# Mutating a nanobody against a LysR-type HTH protein

The target was an HTH lysR-type domain-containing protein from Gammaproteobacteria.

Target sequence: MKLQQLRYIWEVNRHNLNVSATAQSLFTSQPGISKQIRLLEDELGVEIFARSGKHLTRVTPAGQSIIDLAGQVLRLTDNIKQVAQGA

Starting nanobody, numbered sequentially rather than by an antibody scheme: QVQLVESGGGLVQAGGSLRLSCAVSGRTFSDLNVGWFRQAPGKEREFVAGISSSGDNSYVADSAKGRFTISRDNAKNSVYLQMDSLKPEDTALYYCAALGLRIGPYSDDPLRDIYWGQGTQVTVSS

Backbone model:
């Protein structure tokens, strides 16, 4: 499980499940984001997002809990980096 | 506090190549996603290429796909845009931008720090 994957699910949720808009906001590619999300879901053994074709349609109940936890992890990671920078 | 300096622009004939460089200083480069943007006179700024902080996820706009390649070198704190098969339509001022992502002091209010360079001119003659 990678911090990058947690960032991607958290940002996709903030962009109303628009993976293309998320990719543009992160200066990266939509296929790269979609691949990492699928790898995370495969590792966890649950879907975080429900799909219709290639489009994400909603956050699953498990997905909402996972995204909430991802936000907390990302904040703690930012705090660690701030301590290291002397902020 | 992040500073970006572009270089490598210039005048080139159509079909030629240029390599743009973006040197990043003032913050940990390995935490930054970096993008290249361009703006031709009278047009809006256009996202051309981007690369994630890890370097494993990159993007090139359809207008440049197959011709432009983005890469990064963390040892030199630099991002590169290799531009091949240049066309007059590629004439623009090219900017690099760095994106720092943080969760702000409020739990649902992320800070998005975007830092811009001054730009480097690319002119492609026919």
């Amino acid at each position: 499980m990678k911090l990058q994957q947690l960032r991607y699910i958290w940002e996709v949720n903030r962009h109303n499940l628009n993976v293309s808009a998320t990719a543009q906001s992160l200066f990266t590619s939509q296929p790269g984001i979609s691949k990492q999300i699928r790898l995370l879901e495969d590792e966890l053994g649950v879907e975080i997002f429900a799909r219709s074709g290639k489009h994400l349609t909603r956050v699953t109940p498990a997905g909402q809990s996972i995204i909430d936890l991802a936000g907390q992890v990302l904040r703690l990671t930012d705090n660690i980096k701030q301590v290291a920078q002397g902020a | 506090q992040v500073q970006l300096v572009e270089s490598g622009g210039g005048l080139v004939q159509a079909g030629g190549s240029l390599r743009l460089s973006c040197a990043v200083s003032g913050r940990t480069f390995s935490d930054l996603n970096v993008g290249w943007f361009r703006q031709a006179p009278g047009k809006e700024r256009e996202f051309v290429a981007g690369i994630s902080s890890s370097g494993d996820n990159s993007y090139v706009a359809d207008s440049a796909k197959g011709r432009f390649t983005i890469s990064r070198d963390n040892a030199k704190n630099s991002v590169y845009l290799q531009m091949d098969s240049l066309k007059p339509e590629d004439t623009a001022l090219y900017y690099c931008a760095a994106l720092g992502l943080r969760i702000g002091p409020y739990s649902d209010d992320p800070l998005r720090d975007i830092y811009w360079g001054q730009g480097t001119q690319v002119t492609v003659s026919s």

Every structure and binding effect described here was computed, not measured.

## Trial 1: Y59F/G100L

The Y59F/G100L variant was predicted to bind more tightly than the starting nanobody. In CDR2, Phe59 lay against target Thr28 and Ser29 just as tyrosine had, so the hydroxyl seemed dispensable. In CDR3, neither glycine nor leucine at position 100 made a lasting contact, although leucine may have stiffened the loop. Nanobody Arg27 also gained a hydrogen bond to target Gln85. Both mutations were carried forward in the current lead.

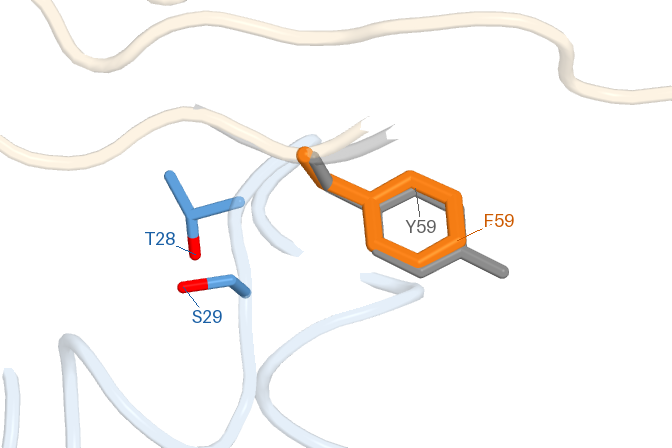
Y59F beside target Thr28 and Ser29, with the old side chain gray, the new one orange and target residues blue. These views use one predicted model apiece and draw its polar contacts as dashes; the discussion ignores those that don't recur across predictions.

## Trial 2: L99Y/P105V

What L99Y/P105V produced was far weaker predicted binding than the current lead's. In CDR3, Leu99 had rested against target Leu26 and Phe27, while Pro105 had grazed target Arg75. The variant could not be placed reliably, so crowding of that hydrophobic patch by tyrosine remained only a possibility.

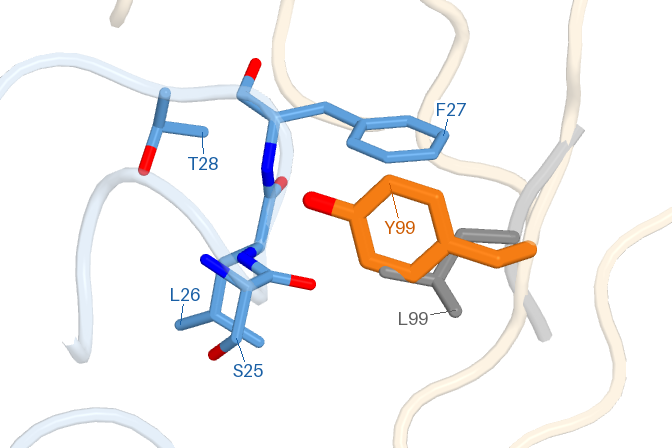
L99Y overlaid on the lead's pose, near target Leu26 and Phe27.

## Trial 3: D31Y/L101Y

With D31Y/L101Y in place, modelled binding fell sharply. Tyr31 in CDR1 still touched target Lys81 but lacked the charge to keep aspartate's salt bridge. Tyr101 in CDR3 retained leucine's contacts with target Arg7 and Leu26 and added Glu11. At target Gln85, packing by nanobody Thr28 replaced the hydrogen bond from nanobody Arg27. Extra packing apparently could not repay the lost polar interactions.

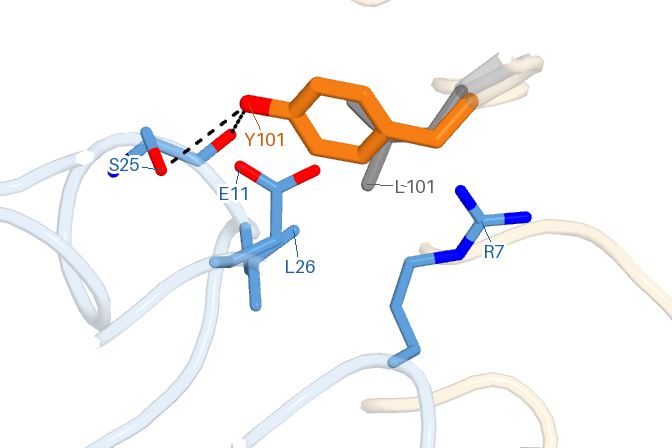
L101Y beside target Arg7, Glu11 and Leu26.

## Trial 4: G104S/D108G

Under G104S/D108G, interaction with the target was predicted to be favoured, and this variant became the current lead. Gly108 gave up aspartate's salt bridge to target Arg75, while Ser104 kept glycine's backbone hydrogen bond to it. The backbones of nanobody Pro105 and Tyr106 now bonded to that arginine too, and Pro105 met target Asn79. CDR3 seemed to have resettled around the arginine, though either mutation could have been responsible.

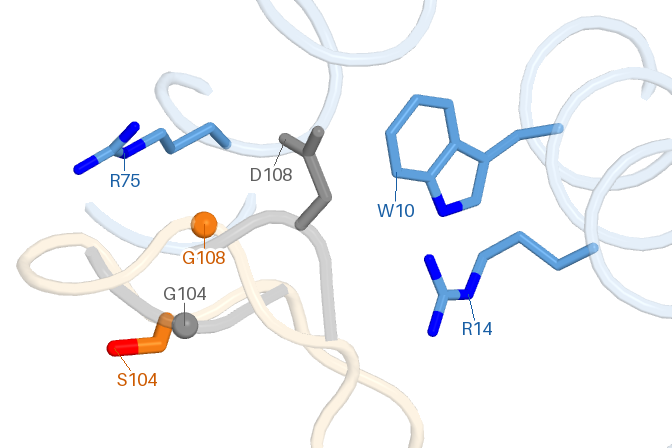
G104S/D108G with target Trp10, Arg14 and Arg75.

## Trial 5: D56A/I103L

The D56A/I103L mutations severely compromised predicted affinity. Asp56 in CDR2 had only brushed target Gln4 and Gln36. Ile103 in CDR3 had nestled against target Trp10, Leu74 and Arg75, its backbone bonded to target Asp78. No dependable complex emerged to show which mutation did the harm.

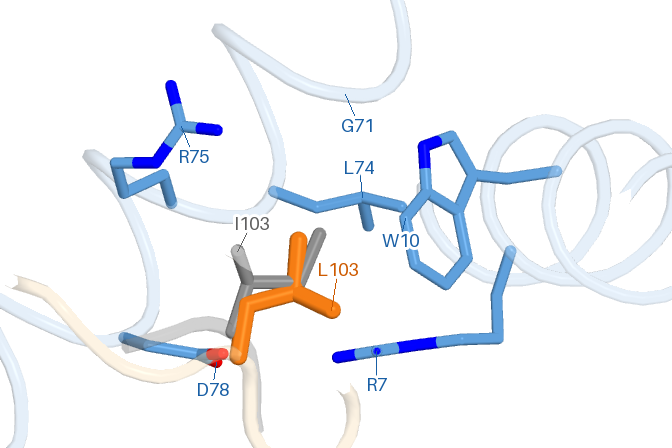
I103L among target Trp10, Leu74, Arg75 and Asp78.

## Trial 6: S52L/L101R

The S52L/L101R variant was predicted to bind far more loosely than the current lead. Ser52 in CDR2 had skimmed target Gln4, Tyr8 and Thr28, and Leu101 had lain against target Arg7 and Leu26. Added bulk at 52 or a positive charge beside target Arg7 might have interfered, but the new arrangement was too uncertain to tell.

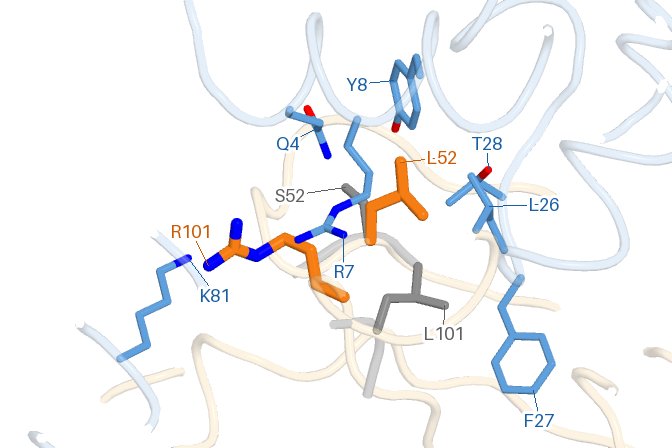
S52L/L101R overlaid on the lead's pose, near target Arg7, Tyr8, Leu26 and Thr28.

## Trial 7: N57D/R102S

N57D/R102S produced much weaker computed binding. Asn57 in CDR2 had hydrogen-bonded to target Tyr8 and Ser29 and touched Thr28 and Gly32. Aspartate, whose side chain cannot donate hydrogen bonds, kept only the contact with target Gly32. In CDR3, Ser102 scarcely reached target Asp78, where arginine had packed. Nanobody Phe59, Leu101 and Ser104 also lost contacts, and new ones with target Arg7 and Glu11 evidently did not compensate.

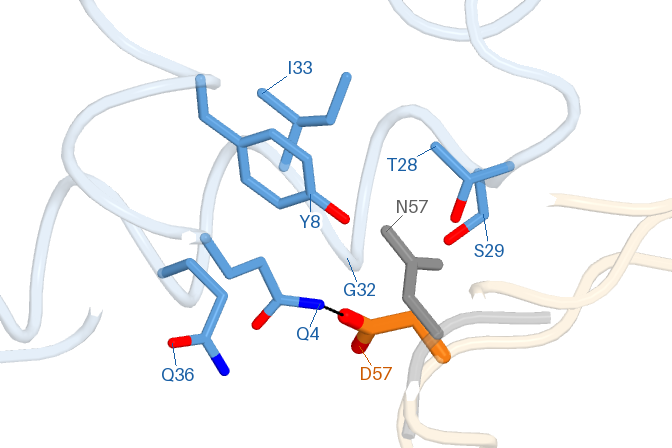
N57D beside target Tyr8, Thr28, Ser29 and Gly32.

## Trial 8: L101S/I114A

With L101S/I114A in place, predicted binding dropped steeply. Both mutations removed hydrophobic surface from CDR3, where Leu101 had covered target Arg7 and Leu26 and Ile114 had grazed target Phe27. Lost packing was a plausible cause, although no trustworthy structure supported it.

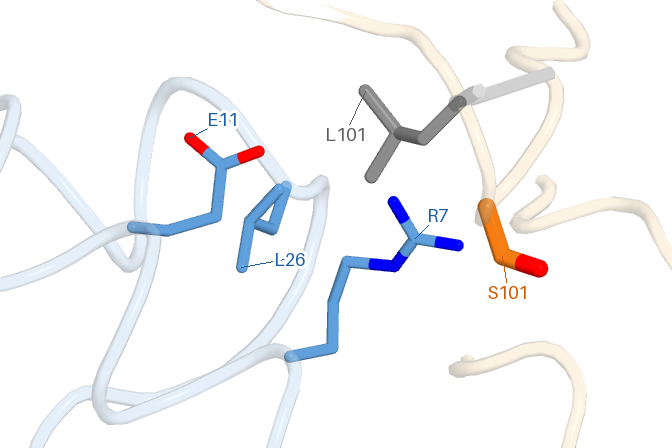
L101S overlaid on the lead's pose, near target Arg7, Glu11 and Leu26.

## Trial 9: G50M/P105E

Under G50M/P105E, the modelled interaction was strongly disfavoured. Gly50 in CDR2 had sat at the edge of target Phe27, perhaps leaving no room for methionine. Glutamate removed the rigid Pro105, which had engaged target Arg75 and Asn79. The new contacts could not be established.

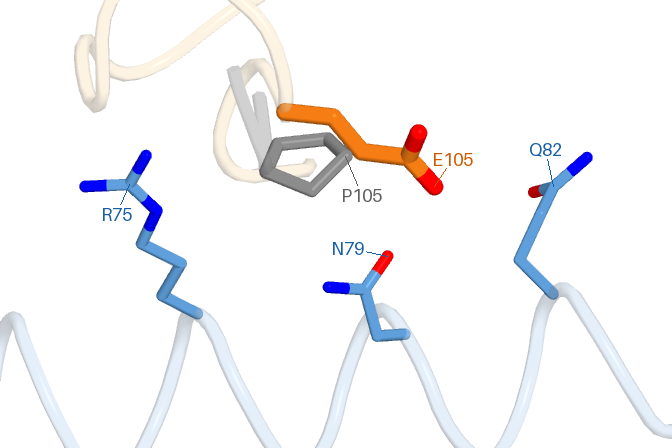
P105E overlaid on the lead's pose, near target Arg75, Asn79 and Gln82.

## Trial 10: G50D/L99F

The G50D/L99F mutations greatly reduced expected affinity. Both lay near target Phe27, which Gly50 had brushed and Leu99 had pressed against. A charge and a larger ring may have suited that hydrophobic site poorly, but the variant found no convincing placement.

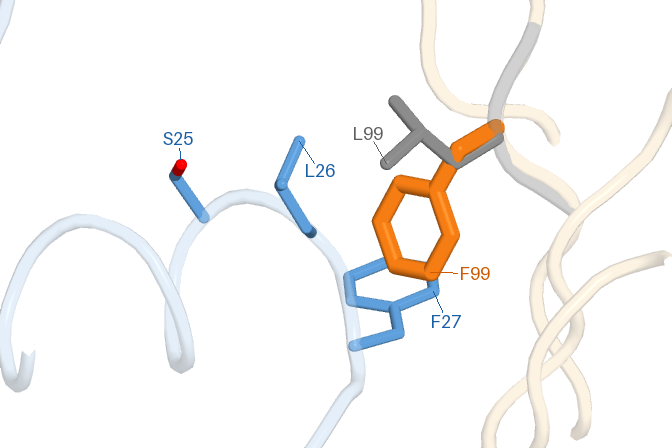
L99F overlaid on the lead's pose, near target Ser25, Leu26 and Phe27.

## Trial 11: F59Y/P105R

The F59Y/P105R variant was predicted to be a looser binder than the current lead. Restoring Tyr59 preserved packing with target Thr28 and Ser29. Arg105 still touched target Asn79 and bonded to the backbone of target Ala87, while the Leu101 backbone bonded to target Arg7. However, nanobody residues 104 to 106 lost their backbone bonds to target Arg75, suggesting that proline had shaped this stretch.

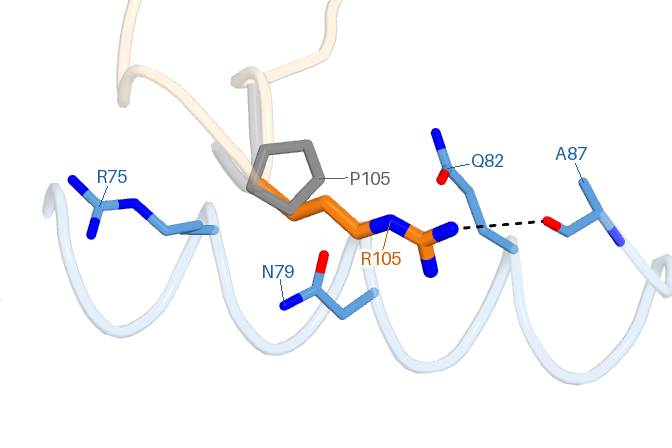
P105R with target Arg75, Asn79 and Ala87.

## Trial 12: A97S/G108D

What A97S/G108D yielded was weaker modelled binding. Ser97 in CDR3 met target Phe27 as alanine had, though with a more polar side chain. Asp108 recovered its salt bridge to target Arg75, and Leu101 gained a backbone bond to target Arg7. Yet Ser104 and Pro105 lost their bonds to target Arg75, and Pro105 left target Asn79. Aspartate may have competed with the loop backbone for the arginine.

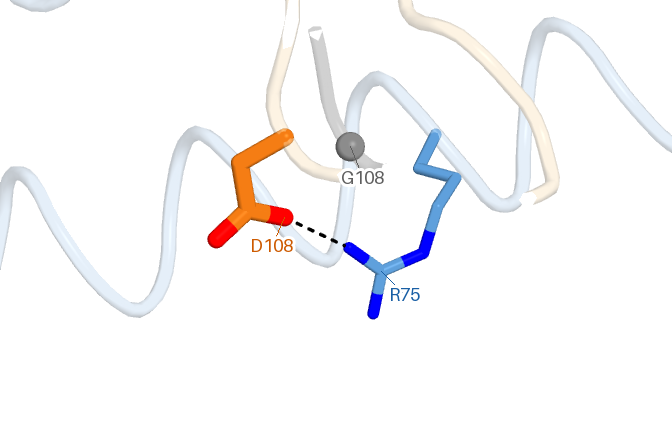
G108D beside target Arg75.

## Trial 13: G108S/R112V

With G108S/R112V in place, computed binding fell heavily. Ser108 gained packing against target Trp10, but Val112, also in CDR3, could not replace arginine's hydrogen bond to the backbone of target Ser25. Leu101 lost its packing with target Arg7, and Ser104 and Pro105 their bonds to target Arg75, suggesting a wider shift of the loop.

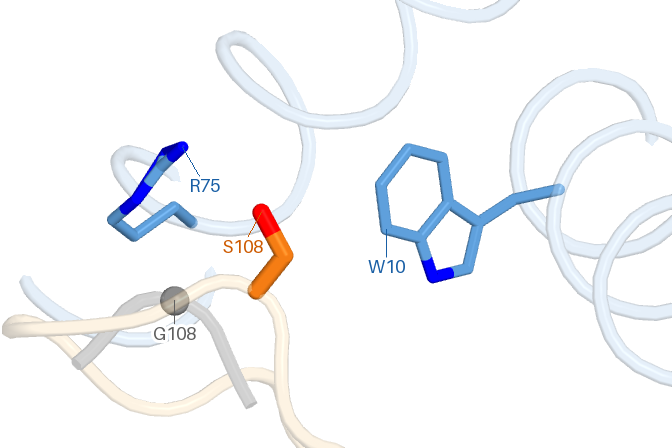
G108S beside target Trp10 and Arg75.

## Trial 14: S54G/I103L

Under S54G/I103L, the predicted interaction was essentially unaffected, and the current lead was retained. Gly54 in CDR2 lost serine's hydrogen bond to target Gln4. Leu103 kept isoleucine's contacts and added target Gly71. This tolerance of leucine cast suspicion on D56A, or that particular pairing, in trial 5, although Asp56's faint contacts did not explain why.

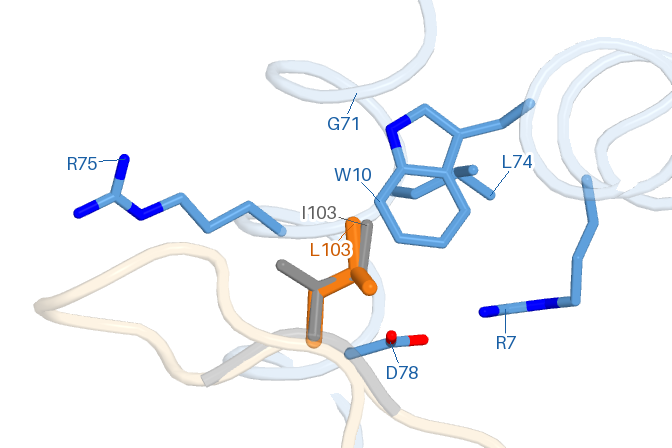
I103L among target Trp10, Gly71, Leu74, Arg75 and Asp78.

## Trial 15: R102K/G108D

The R102K/G108D mutations badly compromised predicted affinity. Lys102 preserved arginine's charge but only skimmed target Arg7 and Asp78. Asp108 touched target Trp10 and paired with target Arg75, and nanobody Asp109 paired with target Arg14. Despite these salt bridges, Pro105 and Tyr106 lost their backbone bonds to target Arg75 and Pro105 left target Asn79, echoing trial 12.

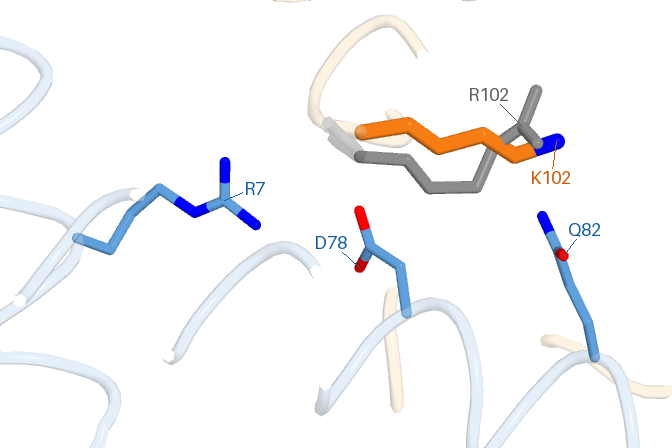
R102K with target Arg7, Asp78 and Gln82.

## Trial 16: N33G/P105K

The N33G/P105K variant was expected to bind much more loosely than the current lead. Gly33 in CDR1 lost asparagine's hydrogen bond to the backbone of target Leu26, and Lys105 kept none of proline's contacts. Arg102 slipped from target Asp78, and Ser104 and Tyr106 from target Arg75. These losses apparently outweighed a new salt bridge between nanobody Asp109 and target Arg14.

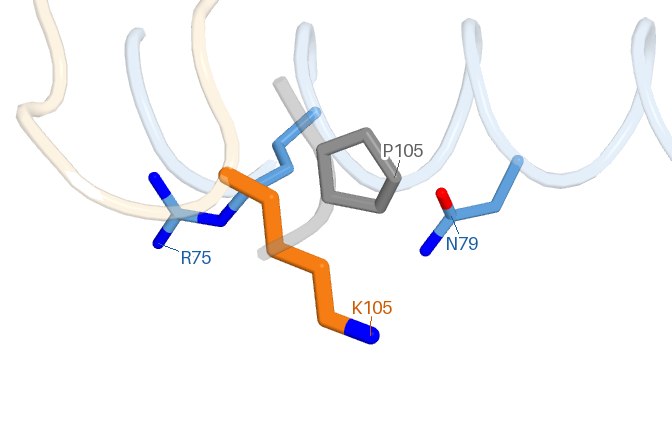
P105K beside target Arg75 and Asn79.

## The final design: Y59F/G100L/G104S/D108G

The best design combined the mutations of trials 1 and 4. It was predicted to bind far better than the starting nanobody, with moderate confidence in the modelled interface.

Final sequence: QVQLVESGGGLVQAGGSLRLSCAVSGRTFSDLNVGWFRQAPGKEREFVAGISSSGDNSFVADSAKGRFTISRDNAKNSVYLQMDSLKPEDTALYYCAALLLRISPYSGDPLRDIYWGQGTQVTVSS

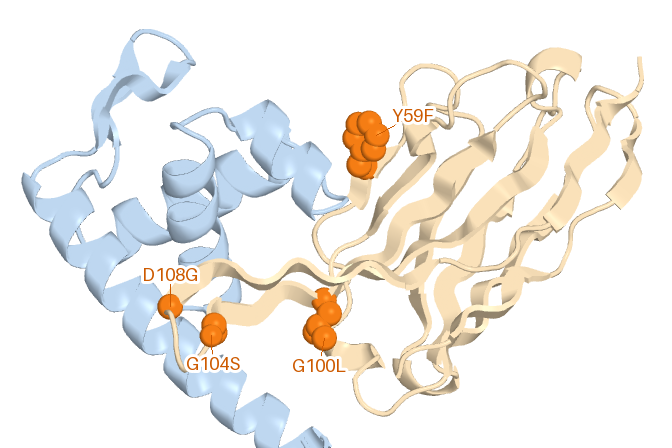
The final complex, with the target pale blue, the nanobody pale orange and the mutated side chains as orange spheres.

## What this target wants from a binder

The predictions favoured a hydrophobic cradle for target Phe27, formed by nanobody Phe37, Phe47, Ala97 and Leu99, with a small Gly50 nearby. They also favoured an aromatic ring at 59, leucine at 101, and isoleucine or leucine at 103. Polar anchoring came from the Asn33 and Asn57 amides, Asp31 opposite target Lys81, and the long arginines at 102 and 112.

Target Arg75 was best held by the backbone of nanobody residues 104 to 106, with proline at 105 and glycine at 108. The predictions argued against replacing that proline, restoring aspartate at 108, putting aromatic rings at 99, or adding bulk or charge at 50. Because mutations came in pairs, each single-position preference remained an inference.